Interviewer: What surface does the binder cover?

Designer: A largely nonpolar patch of helix and neighboring loops, with a few polar groups, on an Actinomycetes protein containing an Activator of Hsp90 ATPase homologue 1/2-like C-terminal domain.

Interviewer: The target sequence is: MTSLGVAGSEAAGSGSPVSPVSTAARPEPAVPPIRRSVLVRSDRPHVFDVFVREIGQWWPTRPLSLGGAERVAKVLVEQCLDGRVYEVWHDGTEADWGRVVAWEPPERFAMTWEITSRQEGGATTEVELRFLDLGPSLTRVELEHRGWDRLSAAVAGAHEEGYGAGWDLVLDHLATACA

The starting 67-residue minibinder is: QTLNEIDIYVSWRLRMLIELLSGLKEEAGGEEGEEIERLIRKVIAALREFRRIIKELKREERERERR

Folding the sequences together gives this model.
């Protein structure tokens, strides 16, 4: 098994898929994706399973939720293509985060990111996680939040400043949950 | 710990505000939309300045702990 981190990271000898990667044949996007990663001391199938099945237990709803930690009762992933990713409040209200656009367990998950108000037919960003098998008790999780160039320049501004630390927290919580 | 919590809370919420204001700008259009666009730019500037300050505070905290 070859790490796709080369596609997302170093260009040496890979020539394959998109990575941070990048992409030799494509123009550089005007607003680069947000990229974060973490090493998780568990096997890839377990890390993927914890990511989707136990998300409501480890996701840091303070501050990363629409309803806030006190209002949010659950966070759920419908585990299929076009499945919902959403939070449920104690009063039964559901608030969507987005929909699954890639479902390739245990290697890859992606979803649209629709957490704040969205316009009908409007562009959204996407969040992708890739799970790289580094051994029986070591997985690298790579997160990419992309699609910023589909938004107006004003709206795309400061995307890294706004989301970056939150994604670090999410990945840290995932890693801790798998330990 | 507390600096990390403040950092994430404020950064995430300001980003959410920027995206909410974007929706309002599209709905308003025209002169009011332009005013909302100027507000978006101010919130972006505030987010960037906040990030600069919080990074410096975290750096100073780490330096004190090493001493």
């Amino acid at each position: 098994m070859t790490s796709l981190g080369v596609a997302g990271s170093e260009a040496a000898g890979s020539g394959s898929p998109v990575s941070p990667v990048s992409t030799a044949a494509r123009p550089e996007p005007a607003v680069p994706p947000i990229r974060r990663s973490v090493l998780v001391r568990s096997d890839r199938p377990h890390v993927f399973d914890v990511f989707v099945r136990e998300i409501g237990q480890w996701w840091p709803t303070r501050p990363l939720s629409l309803g806030g930690a006190e209002r949010v009762a659950k966070v759920l992933v419908e585990q299929c293509l076009d499945g919902r990713v959403y939070e449920v409040w104690h009063d039964g209200t559901e608030a969507d985060w987005g929909r699954v656009v890639a479902w390739e367990p245990p290697e890859r998950f992606a979803m649209t990111w629709e957490i704040t108000s969205r316009q009908e037919g409007g562009a959204t960003t996407e969040v992708e996680l890739r799970f790289l098998d580094l051994g029986p008790s070591l997985t690298r999780v790579e997160l990419e939040h992309r699609g910023w160039d589909r938004l107006s320049a004003a709206v795309a501004g400061a995307h890294e400043e706004g989301y970056g630390a939150g994604w670090d927290l999410v990945l840290d919580h995932l890693a801790t949950a798998c330990a | 710990q507390t600096l990390n919590e403040i950092d994430i809370y404020v950064s995430w919420r300001l980003r959410m505000l920027i995206e909410l204001l974007s929706g309002l700008k599209e709905e308003a259009g025209g002169e009011e939309g332009e005013e909302i666009e100027r507000l978006i730019r101010k919130v972006i500037a505030a987010l960037r300045e906040f990030r600069r300050i919080i990074k410096e505070l975290k750096r100073e905290e780490r330096e004190r702990e090493r001493r």

Where do the answers come from?

Designer: Structures and binding changes alike are computed by a model, not measured. Each step mutates the best design so far.

Interviewer: Would Trp12→Leu/Glu19→Ile/Leu20→Glu hurt how this binder sticks?

Designer: Yes, it's predicted to hurt badly. On the binder's first helix, Trp12 lies against target Leu64, Trp113, Tyr163 and Gly166, Glu19 hydrogen-bonds to target Thr116 and Tyr163, and Leu20 has no consistent partner. The variant has no reliable placement, and the blame can't be divided.

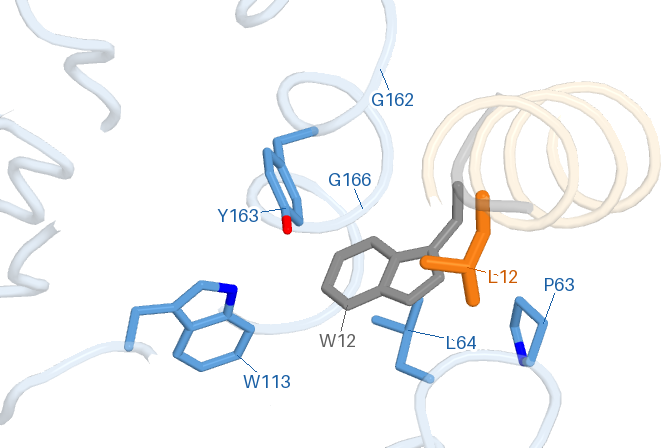
Trp12→Leu overlaid on the earlier pose near target Leu64, Trp113 and Tyr163, with the old side chain gray, the new orange and target residues blue. Dashes in these pictures mark polar contacts in a single prediction; only those that persist from model to model count as bonds in the text.

Interviewer: Rate Glu19→Val: helps, hurts, or neutral?

Designer: Hurts, in the prediction. Valine cannot make glutamate's hydrogen bonds, which probably explains the loss. It meets target Arg118 instead, and the binder shifts.

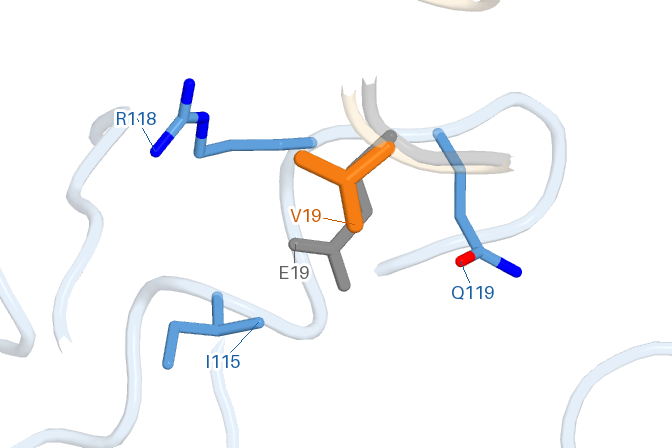
Glu19→Val near target Ile115, Arg118 and Gln119, with the old binder overlaid on the new pose.

Interviewer: Good or bad for binding: Tyr9→Arg/Arg48→Glu?

Designer: Very bad, as modelled. Binder Tyr9 rests on target Pro63, while Arg48, on the second helix, forms a salt bridge with target Glu161. No dependable pose emerges, but charge repulsion and lost ring packing could both contribute.

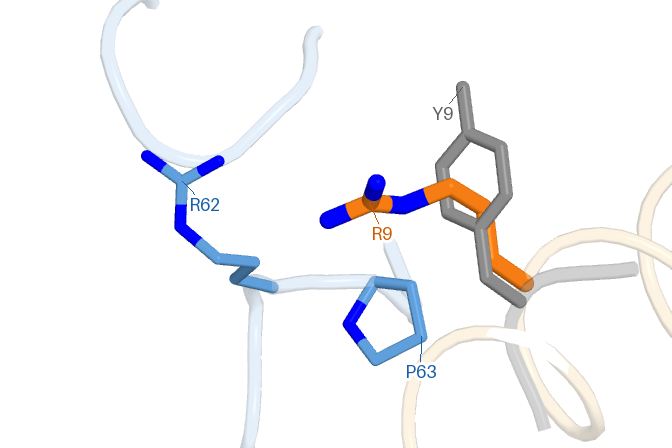
Tyr9→Arg beside target Arg62 and Pro63.

Interviewer: Is Glu19→Thr/Arg48→His deleterious?

Designer: Yes, it's predicted to be. The new contacts are uncertain. Threonine may be too short for glutamate's hydrogen bonds, and mostly uncharged histidine is a poor substitute in a salt bridge.

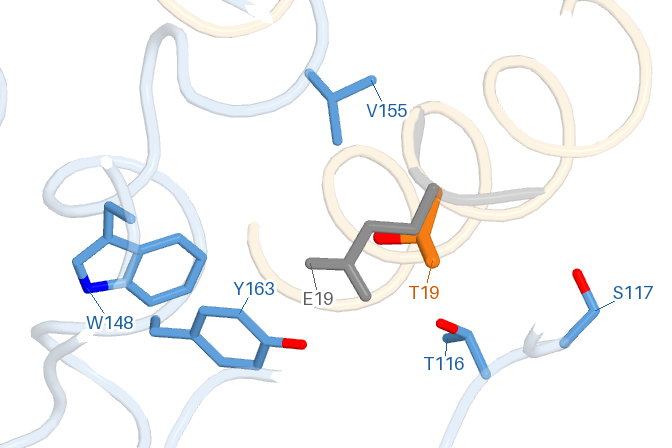
Glu19→Thr overlaid on the earlier pose near target Thr116 and Tyr163.

Interviewer: Choose one label for Ile8→Ala/Arg15→Asn: beneficial, detrimental, or neutral.

Designer: Detrimental, by computation. On the first helix, Ala8 keeps target Leu169 but loses Pro63 and Ala165. Asn15 stays against target Gly162 and Tyr163, without arginine's hydrogen bonds to the backbone of Val155 and Gly157. Either mutation could be responsible.

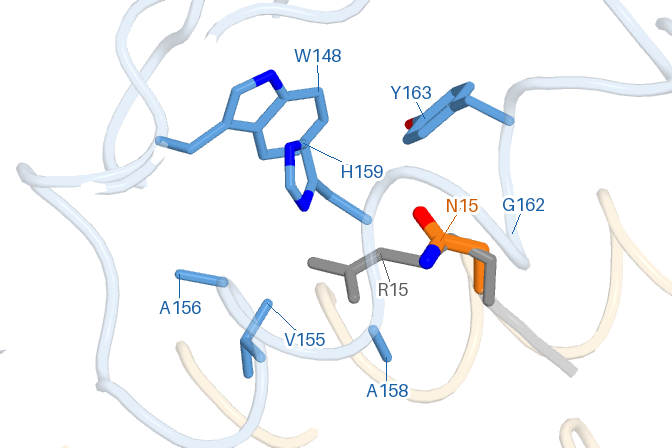
Arg15→Asn near target Val155, Gly162 and Tyr163.

Interviewer: Would Asp7→Ser/Trp12→Ile hurt binding?

Designer: Yes, a large loss is expected. Binder Asp7 has no stable contact, so suspicion falls on isoleucine, whose branch near the backbone may fit tryptophan's site poorly. With paired mutations and no trustworthy pose, that remains a guess.

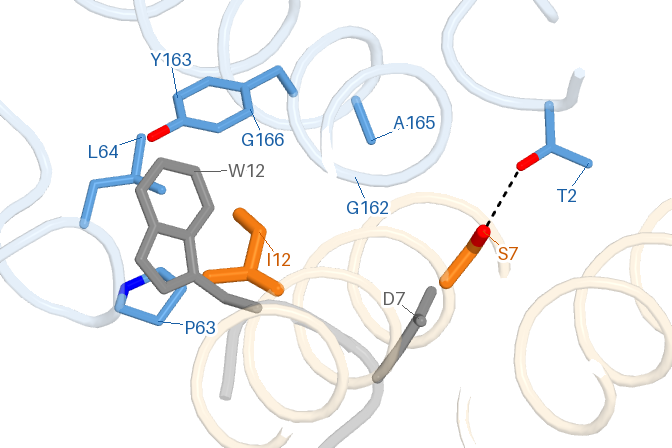
Asp7→Ser/Trp12→Ile near target Leu64, Tyr163 and Ala165.

Interviewer: Does Trp12→Phe help, hurt, or make no difference?

Designer: It should help, and it is carried forward. Phenylalanine keeps target Leu64 and Tyr163 and trades Trp113 and Gly166 for Ile115, while binder Ile8 also reaches Leu64. The smaller ring may settle more easily into this hydrophobic site.

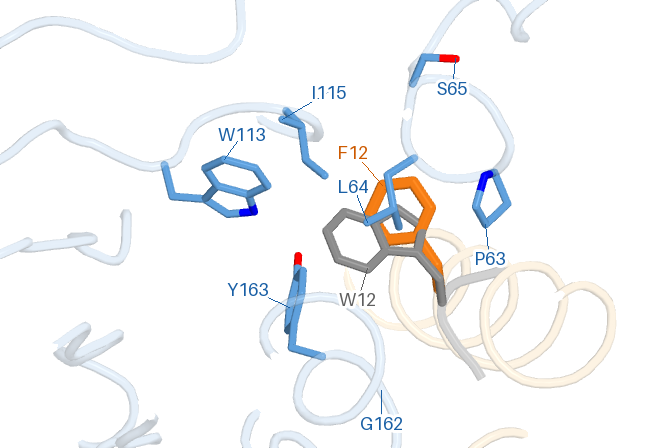
Trp12→Phe among target Leu64, Trp113, Ile115 and Tyr163.

Interviewer: Good or bad: Ile8→Tyr/Tyr9→Val?

Designer: Bad, by a wide predicted margin. Binder Ile8 fits among target Pro63, Leu64, Ala165 and Leu169. Tyrosine might crowd that space, and valine might cover Pro63 less well than Tyr9, though the variant can't be placed with confidence.

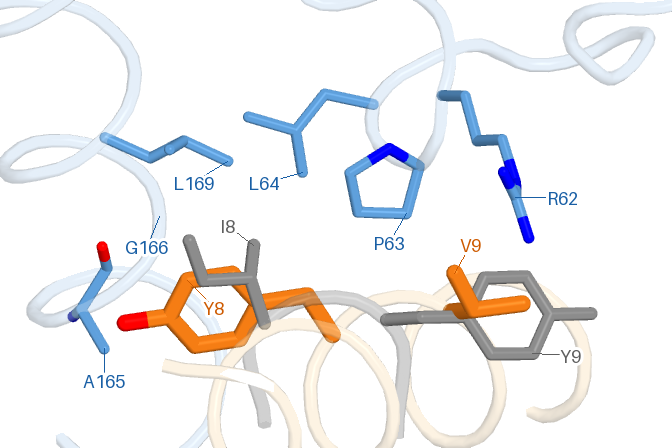
Ile8→Tyr/Tyr9→Val near target Pro63, Ala165 and Leu169.

Interviewer: Is Glu19→Tyr deleterious to binding?

Designer: Yes, severely, in the model. No convincing pose results. Tyrosine can hydrogen-bond, but its bulky ring probably cannot reproduce glutamate's fit with target Thr116 and Tyr163.

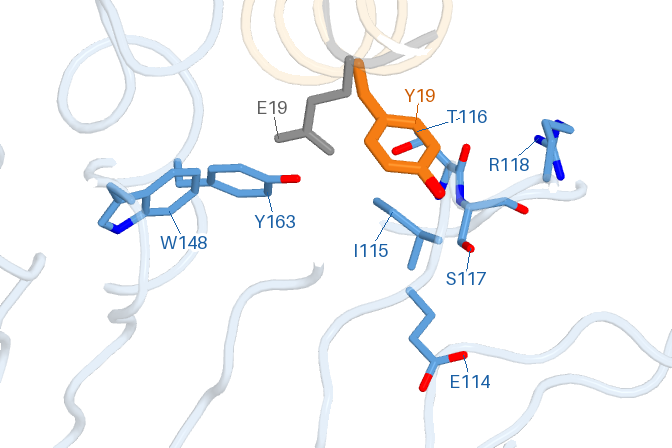
Glu19→Tyr overlaid on the earlier pose near target Thr116 and Tyr163.

Interviewer: Is Arg15→Gly beneficial, detrimental, or neutral?

Designer: Detrimental, as predicted by the model. Glycine loses arginine's hydrogen bonds and only grazes target Gly162 and Tyr163, while binder Glu19 loses its bond to target Thr116. Glycine may also loosen the helix.

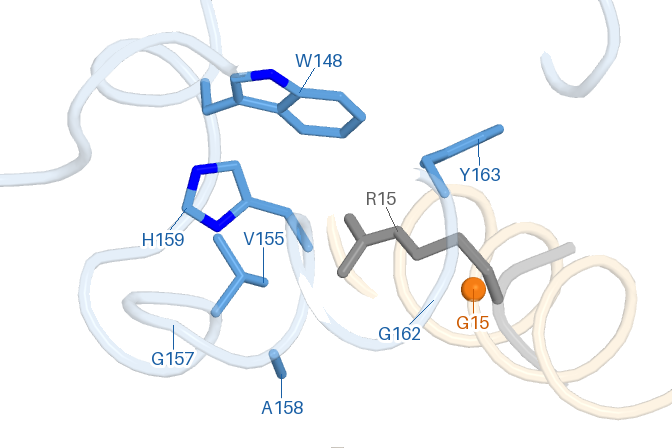
Arg15→Gly near target Gly157, Gly162 and Tyr163.

Interviewer: Would Arg51→Ile hurt how the binder sticks?

Designer: Yes, it's predicted to hurt greatly. Both side chains touch target Glu161 from the second helix, although binder Ile18 loses target Val155. The contacts hardly explain so large a drop; removing a positive charge beside glutamate may matter.

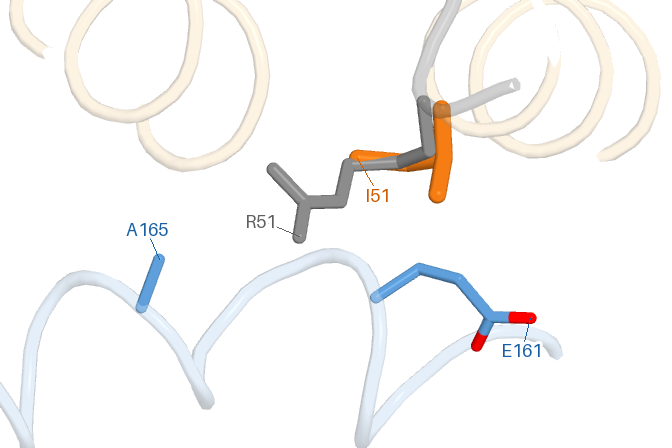
Arg51→Ile beside target Glu161 and Ala165.

Interviewer: Rate Arg15→Ile: helps, hurts, or neutral?

Designer: About neutral in the prediction, so Arg15 stays. Isoleucine gives up the backbone hydrogen bonds but lies against target Ala158, Gly162 and Tyr163, and binder Ser22 gains a hydrogen bond to target Ser152. The new contacts seem to offset the loss.

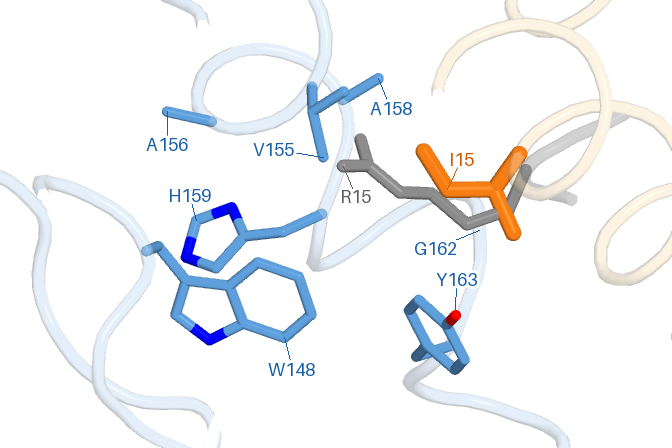
Arg15→Ile near target Ala158, Gly162 and Tyr163.

Interviewer: Good or bad for binding: Gln1→Met/Phe12→Leu?

Designer: Good, as computed, and both are kept. At the binder's tip, Met1 brushes target Arg62, where glutamine has no lasting contact. Leu12 keeps target Tyr163 but loses Leu64 and Ile115, and binder Met16 picks up Ile115. These contacts don't clearly explain the gain, and neither mutation can claim it alone.

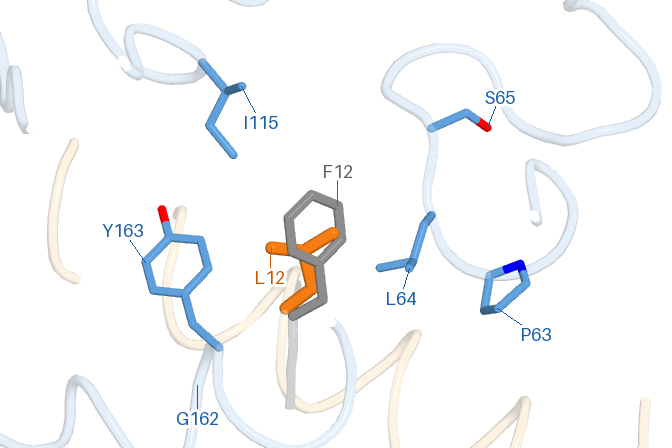
Phe12→Leu among target Leu64, Ile115 and Tyr163.

Interviewer: Is Ile8→Ala/Arg15→Ile/Ser22→Ala deleterious?

Designer: No, it's predicted to be advantageous, and all three carry forward. Ala8 retains only target Ala165, Ile15 covers target Ala158, Gly162 and Tyr163, and Ala22 skims target Ser152 and Val155. Binder Glu5, Asp7 and Ser11 gain contact with target Leu169, Ala165 and Gly162, respectively. Together, the smaller side chains may let the first helix sit closer.

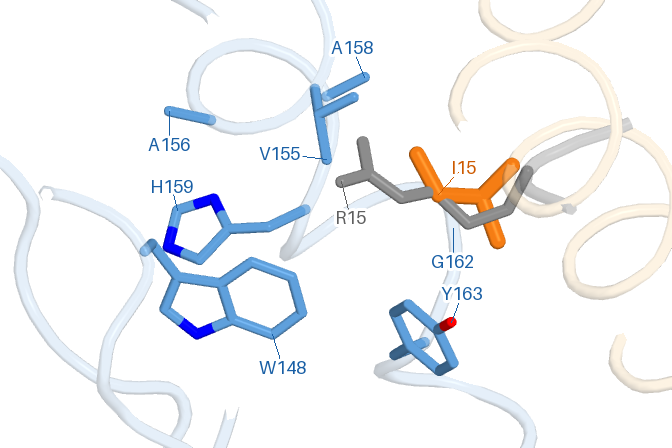
Arg15→Ile beside target Val155, Ala158 and Tyr163.

Interviewer: Choose a label for Glu19→Val/Ala22→Ser/Ile44→Val: beneficial, detrimental, or neutral.

Designer: Strongly detrimental, in the model. Ser22 hydrogen-bonds to target Ser152, but Val19 forfeits the bonds to target Thr116 and Tyr163, and Val44, on the second helix, loses target Ala154. Glu19→Val is a likely contributor, since it also fares poorly alone.

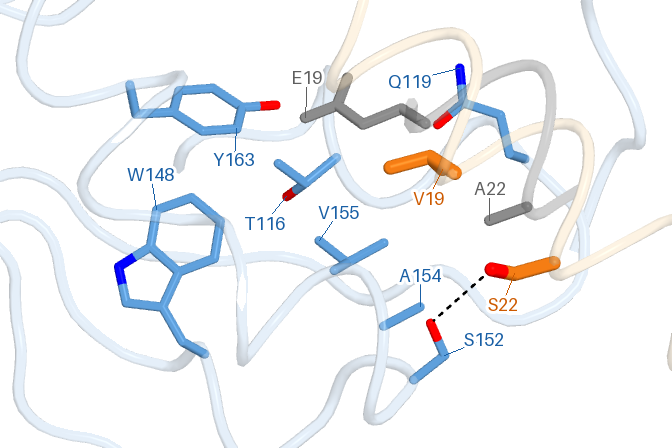
Glu19→Val/Ala22→Ser near target Thr116, Ser152 and Tyr163.

Interviewer: Would Arg51→Met hurt binding?

Designer: Yes, that's the prediction. Methionine still touches target Glu161, while binder Glu19 swaps its hydrogen bond with target Tyr163 for one with His159. As with isoleucine here, contact without positive charge appears insufficient.

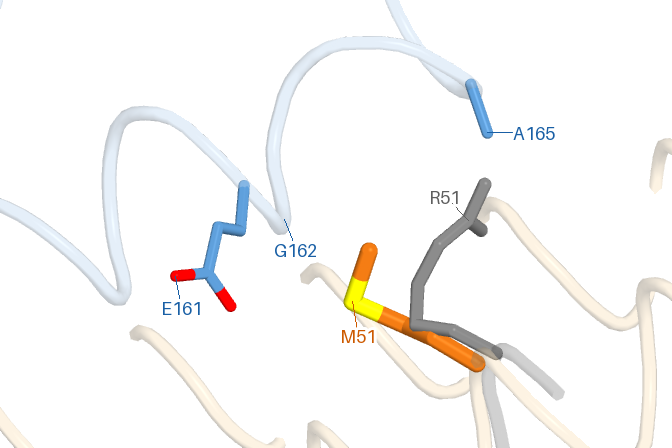
Arg51→Met beside target Glu161, Gly162 and Ala165.

Interviewer: Rate Asn4→Tyr/Asp7→Tyr/Gly23→Ser: helps, hurts, or neutral?

Designer: It's expected to hurt. Along the first helix, Tyr4 adds packing and a hydrogen bond with target Asp168, Tyr7 keeps target Ala165, and Ser23 grazes target Arg118 instead of Gln119. However, binder Arg13 loses its hydrogen bond to the backbone of target Pro63, and Glu19 its packing against target Tyr163. The added bulk may disturb the fit elsewhere.

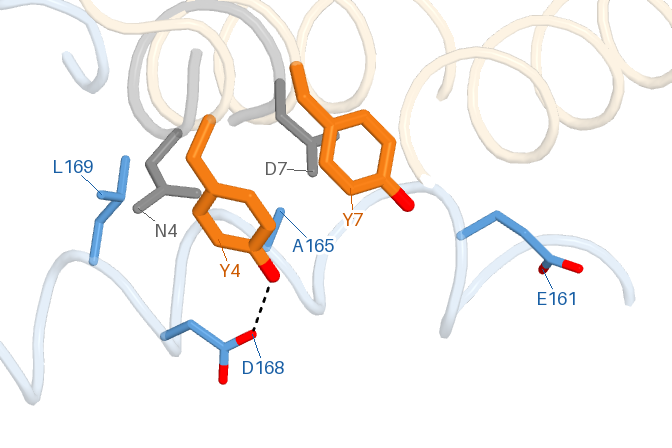
Asn4→Tyr/Asp7→Tyr near target Ala165, Asp168 and Leu169.

Interviewer: Which design comes out best overall?

Designer: The one carrying Gln1→Met/Ile8→Ala/Trp12→Leu/Arg15→Ile/Ser22→Ala. It is predicted to bind far better than the start, with a confidently modelled interface. Its sequence is: MTLNEIDAYVSLRLIMLIELLAGLKEEAGGEEGEEIERLIRKVIAALREFRRIIKELKREERERERR

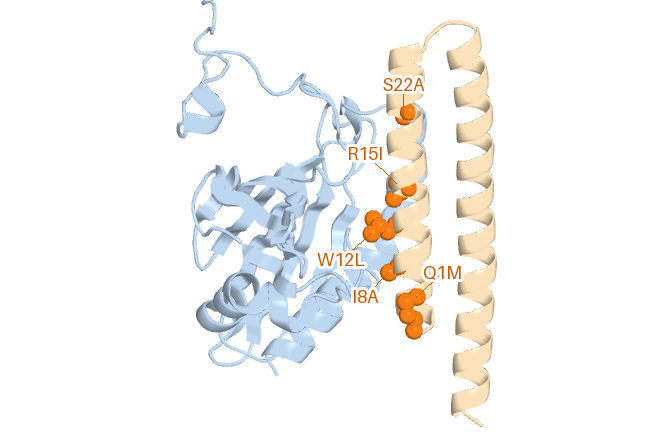
The whole complex, with the target pale blue, the binder pale orange and side chains that differ from the start as orange spheres.

Interviewer: What does this target want from a binder?

Designer: The predictions favor a first helix with modestly sized hydrophobic side chains: Leu12 and Ile15 against target Tyr163, supported by Met16 and Ile18, with Tyr9 on target Pro63. Phenylalanine beats tryptophan at binder position 12, whereas Leu12, Ile15, Met1, Ala8 and Ala22 show gains only in combinations.

Around that core, they favor binder Glu19 hydrogen-bonding to target Thr116 and Tyr163, and positive Arg48 and Arg51 beside target Glu161, though Arg48 is never varied alone. They argue against replacing Glu19, putting glycine at position 15 or removing the charge at 51, and, less certainly, against tyrosines at binder positions 4, 7 and 8.